# Tuning a nanobody against a Bacillaceae response regulator

The target is a response regulator transcription factor from Bacillaceae, possibly a single domain of it.

Target sequence: MIAEESAMLNTTECLIVHMIANELPNKVIAAELNYSQRMVEYHINKISRKLNVHTRVGIIVKAYENNILHKKNATL

Starting nanobody, numbered sequentially rather than by an antibody scheme: EVQLVESGGGLVQAGGSLRLFCAASGFSISDYSIAWLRQAPGKRREWVALISDGGTPLYADSVKDRFTISRDNAKNTVSLQMNSLKPEDTAIYFCARLGRSGFDLWGQGTQVTVSS

This is the structural model for those sequences.
């Protein structure tokens, strides 16, 4: 059987994804994590490569598809 | 009049357990991600756990599988169950609300001391 890792994000990367979903700009993410903005950009680029996407919107779409993020009460 | 108040801290022996509570007033936690952070003497504040407004928990690697964050929107509280405590878990623990400009509301902190 093939164990499909939906995304190989570490816990810091998952936290950054949650912060992006909370609409925080990189400057704020950096301040809250005690990172430089450059370090935040580095992590976001790494997240984008792991999720095979190119944009913040792509990150969020893929994060929902991969169960990194969950909607509160998504009723169709 | 918006505030967070932590409780449940104390002294515990290594290997023991403790449950922290974070009570919110003046706003509803149902609209926010809530986090626990901690700061040991002489160290930078570090993130411990976060629970999203959708109920998704996240944990720092150092506490994963030992700590459990949960929210009770009806009681307007968040809790942190801390098991298998180690001396390096000794710190002041803060709960914080994640707003659109970062962590914009903090409690006063509660001391957790883990003795060997």
């Amino acid at each position: 059987m093939i164990a499909e890792e939906s995304a190989m994000l570490n816990t810091t990367e998952c936290l950054i994804v949650h912060m992006i979903a909370n609409e925080l700009p990189n400057k704020v993410i950096a301040a809250e994590l005690n990172y430089s903005q450059r370090m935040v950009e580095y992590h976001i680029n790494k997240i984008s490569r792991k999720l095979n996407v190119h944009t913040r919107v792509g990150i969020i779409v893929k994060a929902y598809e991969n169960n990194i993020l969950h909607k509160k009460n998504a009723t169709l | 009049e918006v505030q967070l108040v932590e409780s449940g801290g104390g002294l515990v022996q290594a290997g023991g357990s403790l449950r922290l509570f974070c009570a919110a007033s003046g706003f509803s936690i149902s609209d926010y991600s809530i986090a626990w952070l901690r700061q040991a003497p002489g160290k930078r504040r570090e993130w411990v756990a976060l629970i999203s407004d959708g109920g998704t928990p996240l944990y720092a690697d150092s506490v994963k599988d030992r700590f459990t964050i949960s929210r009770d929107n009806a009681k307007n509280t968040v809790s942190l169950q801390m098991n298998s405590l180690k001396p390096e878990d000794t710190a002041i623990y803060f709960c914080a609300r994640l707003g659109r400009s970062g962590f914009d509301l903090w409690g006063q902190g509660t001391q957790v001391t883990v003795s060997s």

Nothing here is measured: all structures and effects on binding are computed predictions.

## 1. L98V

Bearing L98V in CDR3, the binder is predicted to bind far less strongly than the starting design. L98 rests against target N22, whereas the valine mutant cannot be placed reliably on the target. Valine is shorter and branches next to the backbone, so the likely problem is reach or shape, despite its similar hydrophobic character.

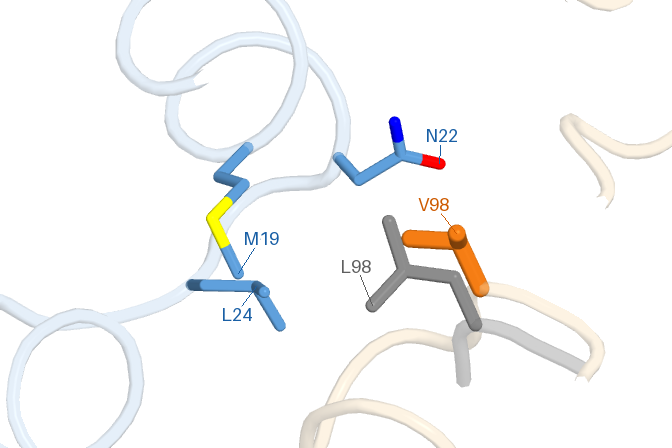
L98V beside target M19, N22 and L24, with the old side chain gray, the new one orange and target residues blue. Dashes in these pictures mark polar contacts in a single prediction; the text goes by what most predictions agree on, which may be fewer bonds.

## 2. R100H

In the computational screen, the CDR3 change R100H is predicted to leave binding about the same. Arginine's salt bridge with target E23 gives way to a hydrogen bond from histidine to the backbone of target N22. Either the new bond compensates or the salt bridge contributes little. The starting design remains the current lead.

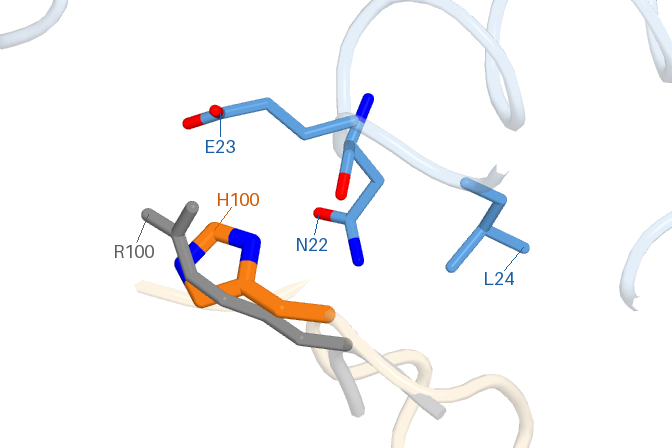
R100H with target N22, E23 and L24.

## 3. L58Q

Relative to the current lead, L58Q in CDR2 makes the modelled interaction weaker. Leucine lies against target C14, L15 and H18, all in a helix. Glutamine keeps C14 and H18 but loses L15, and its polar amide is probably a poor match for this largely nonpolar patch.

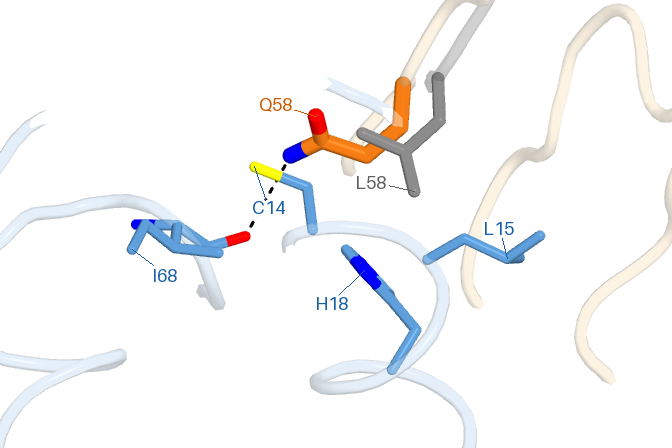
L58Q with target C14, L15, H18 and I68.

## 4. L98S

With L98S in CDR3, predicted binding goes down sharply. Leucine's packing against target N22 is replaced by no dependable binding arrangement at all. Both small, polar serine and nonpolar valine fare badly, which suggests that leucine's size and shape matter.

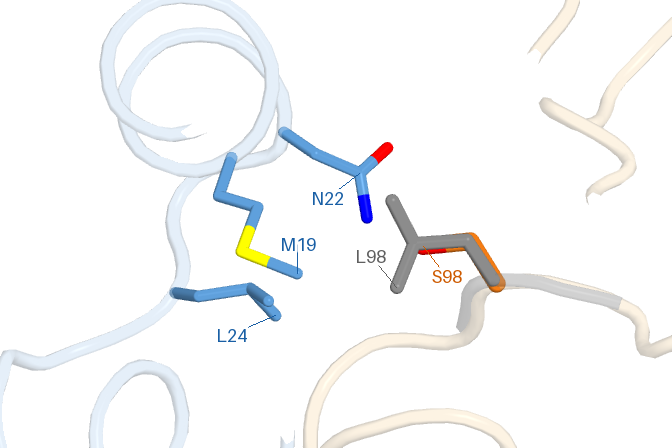
L98S laid onto the earlier design's pose, with target M19, N22 and L24.

## 5. G102D

Following G102D in CDR3, the complex is predicted to be far less stable. Glycine only grazes target L24, V28 and E32, and the mutant's placement is too uncertain to assign contacts. Aspartate plausibly crowds this spot while bringing a negative charge near target E32.

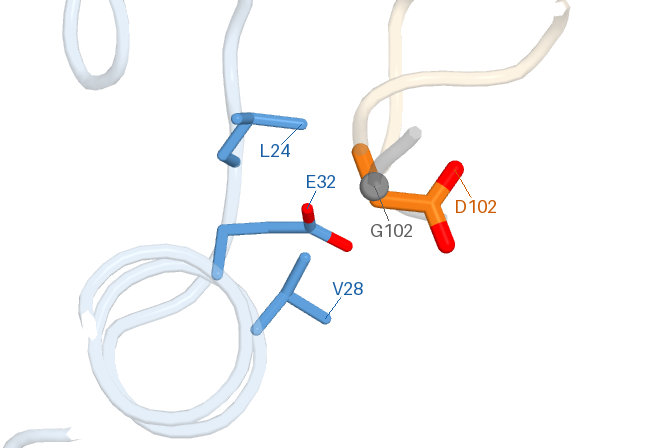
G102D with target L24, V28 and E32.

## 6. L58I

For L58I in CDR2, the computed verdict is neutral. Isoleucine keeps target C14 and H18 and trades L15 for T11, while binder L50 picks up target L15. Staying hydrophobic and keeping L15 covered may explain why isoleucine is tolerated better than glutamine. The current lead keeps leucine.

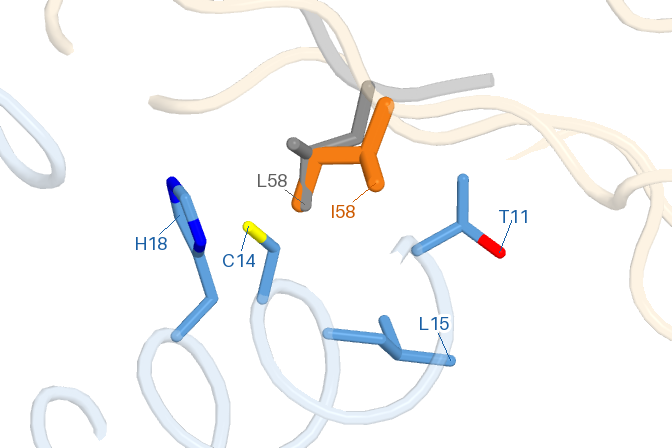
L58I with target T11, C14, L15 and H18.

## 7. S30Q

Carrying S30Q in CDR1, the binder is expected to bind with about the same strength. The backbone of S30 hydrogen-bonds to target K72, while glutamine only brushes that lysine. The bond therefore appears dispensable.

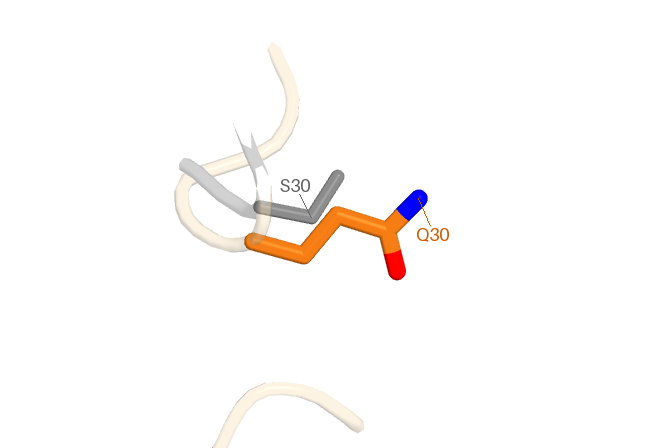
S30Q, with no target residue close enough to be drawn.

## 8. S30E

The screen predicts essentially unchanged binding for S30E. Again, the backbone hydrogen bond to target K72 fades to a glancing contact. Glutamate could in principle pair with lysine, but no salt bridge appears: nearby opposite charges also need suitable geometry.

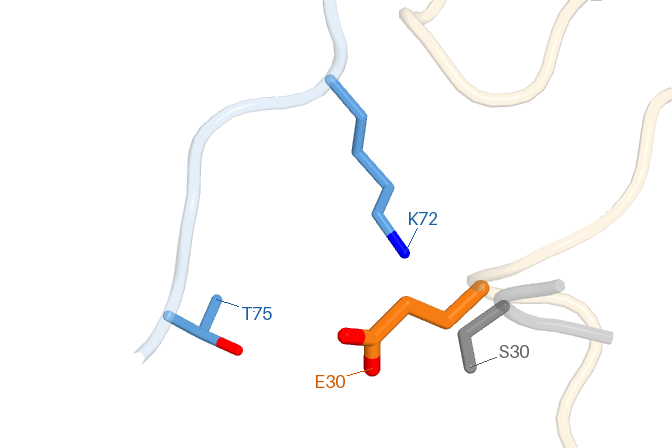
S30E with target K72 and T75.

## 9. S28T

Compared with the current lead, S28T in CDR1 makes the predicted interaction neither stronger nor weaker. Neither residue has a lasting contact with the target, so the added methyl group presumably has nothing to engage.

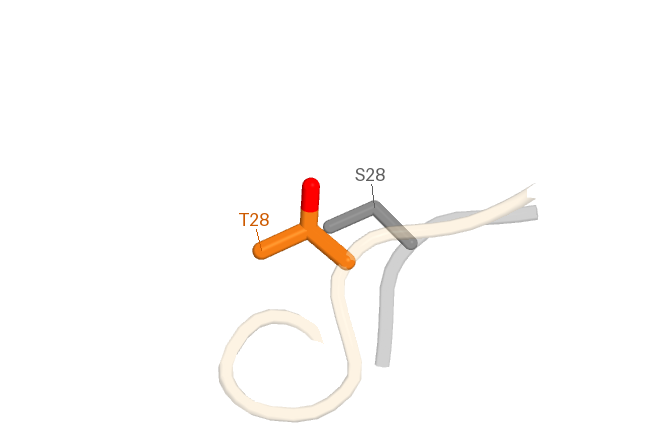
S28T, with no target residue near enough to show.

## 10. R100T

With R100T in CDR3, computed binding stays put. The salt bridge to target E23 disappears, and threonine only skims target N22, E23 and L24. Since nothing substantial replaces it, the bridge seems to be worth little, as is common for charge pairs that compete with water.

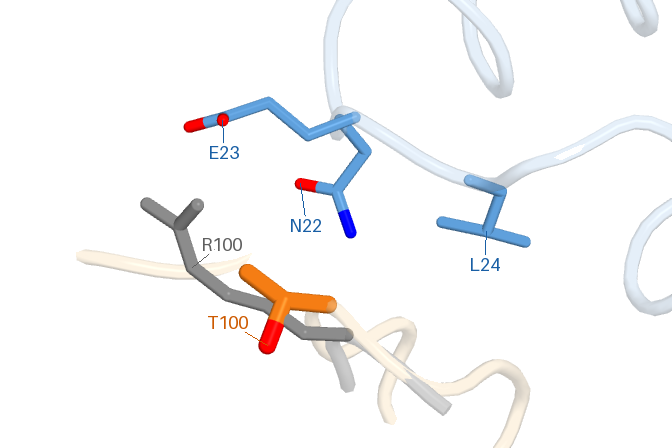
R100T with target N22, E23 and L24.

## 11. R100Y

Following R100Y, the modelled complex is about equally stable. Tyrosine lies against target N22 and E23 in place of the salt bridge. This position apparently accepts charged, small polar and aromatic side chains alike.

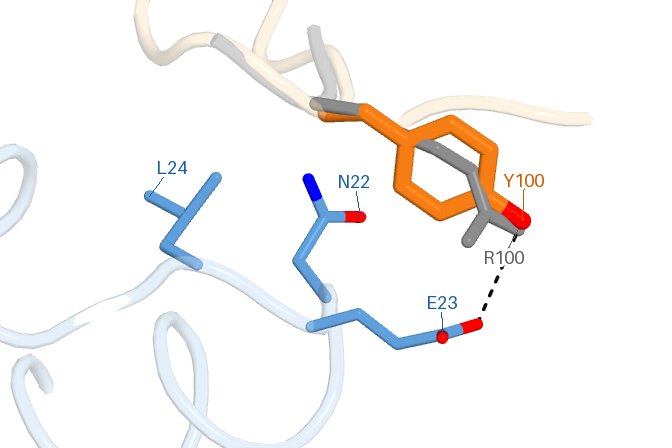
R100Y with target N22, E23 and L24.

## 12. G102K

The predicted verdict on G102K in CDR3 is a loss. Of glycine's light contacts with target L24, V28 and E32, lysine retains only L24. Binder S101 gains a backbone-to-backbone hydrogen bond with target N22, but hydrogen bonds vanish from binder T56 to target H70, binder D61 to target T11, and the binder G99 backbone to target N22.

Such scattered losses suggest that the whole binder shifts. Because both aspartate and lysine hurt, glycine's small size or backbone freedom probably matters more than charge.

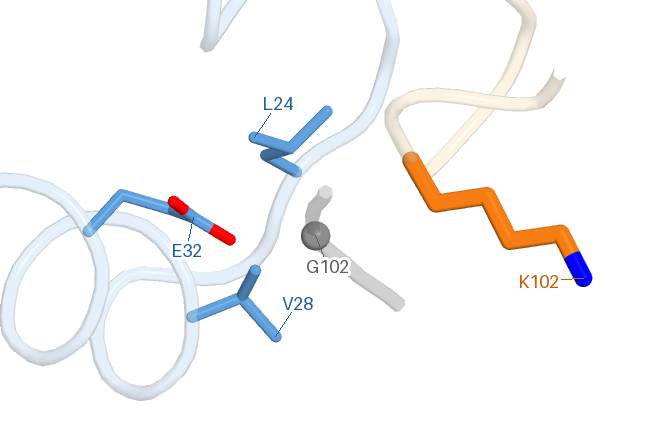
G102K with target L24, V28 and E32.

## 13. S101T

Bearing S101T in CDR3, the binder shows about the same predicted strength. Serine and threonine both sit at the fringe of target L24, V28 and E32, and the extra methyl adds no firm contact. The starting design is still the current lead.

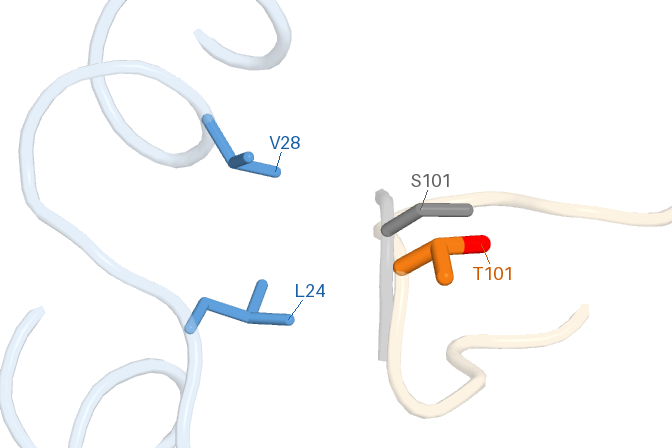
S101T with target L24 and V28.

## 14. G99T

In the screen, G99T in CDR3 is predicted to strengthen binding. Glycine's backbone hydrogen bond to target N22 is lost, as is the salt bridge from binder R100 to target E23, and threonine itself only grazes target N22 and L24.

The gains lie elsewhere: binder L98 now meets target L24, and framework W47 meets target T11. Threonine restricts the backbone more than glycine, so it may settle the loop into a better-packed arrangement. G99T is carried forward into the current lead.

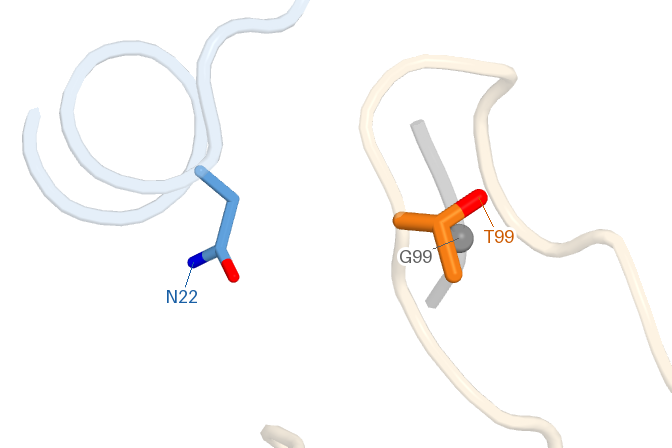
G99T with target N22.

## 15. S30R

Relative to the current lead, now containing T99, S30R in CDR1 leaves the predicted interaction about as strong. In this background S30 only brushes target K72, and the arginine mutant restores the backbone hydrogen bond. Regaining it seems to matter as little as losing it, and serine stays.

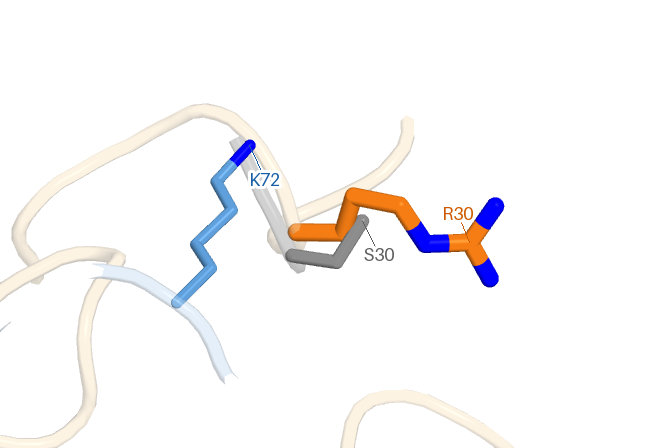
S30R with target K72.

## 16. R100K

With R100K in CDR3, expected binding holds steady. Lysine leans on target E23 just as arginine does in the current lead. Binder T56 gains packing against target H18 and a hydrogen bond to the backbone of target H70, but these additions bring no clear benefit, and the change is not kept.

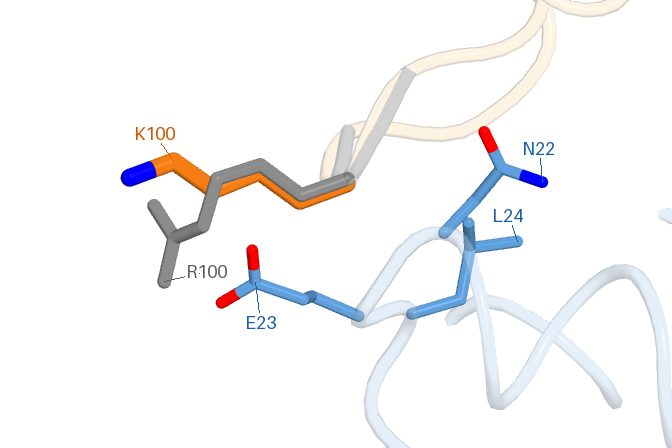
R100K with target N22, E23 and L24.

## 17. S33Y

Following S33Y in CDR1, the complex is predicted to be more stable. Serine hardly reaches target N22, whereas tyrosine packs against target H18 and N22 and hydrogen-bonds to H18. The ring probably fills unused space, with a hydroxyl that suits these polar neighbours. The change is kept.

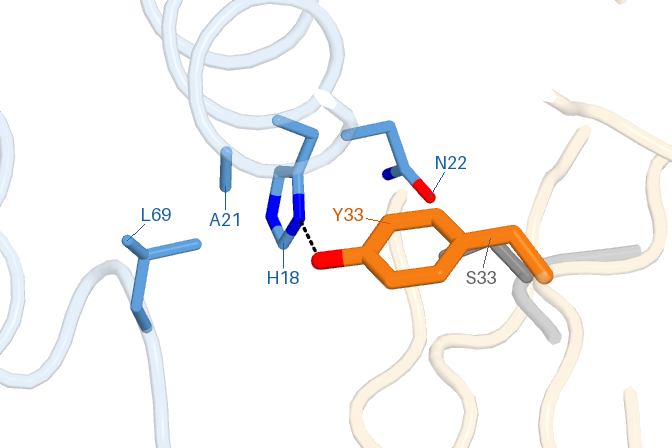
S33Y with target H18, A21, N22 and L69.

## What this target wants from a binder

The best design combines G99T and S33Y. It is predicted to bind far better than the start, although confidence in its modelled interface is only moderate.

Final sequence: EVQLVESGGGLVQAGGSLRLFCAASGFSISDYYIAWLRQAPGKRREWVALISDGGTPLYADSVKDRFTISRDNAKNTVSLQMNSLKPEDTAIYFCARLTRSGFDLWGQGTQVTVSS

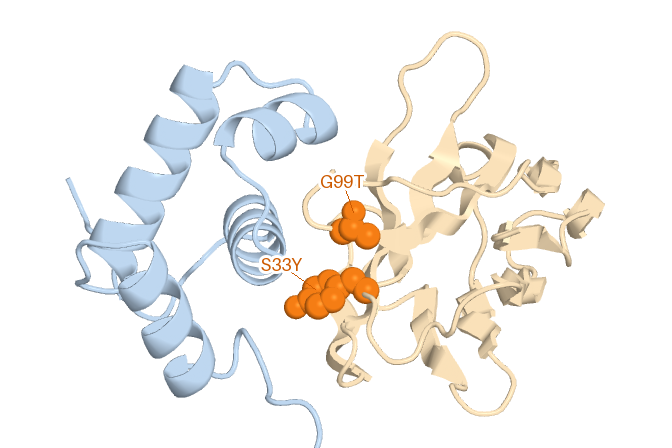
The whole final complex, with the target pale blue, the binder pale orange and the changed side chains, Y33 and T99, as orange spheres.

The predictions favor close packing along the target's T11 to N22 stretch and on neighbouring L24. On the binder, that means leucine at 98, a hydrophobic leucine or isoleucine at 58, and tyrosine at 33 to reach target H18 and N22. They also favor threonine at 99, apparently for an indirect effect, and glycine at 102.

Other binder residues support the final model but are untested by substitution. W47 packs against target T11 and L15, while F103 and R45 engage target E32. D31 and D53 meet target K72, and R44, T56 and D61 hydrogen-bond to target N34, H70 and T11, respectively.

Binder positions 28, 30, 100 and 101 tolerate every change tried without a clear gain. The predictions argue against shortening L98, putting polar glutamine at 58, or replacing G102 with a side chain of either charge.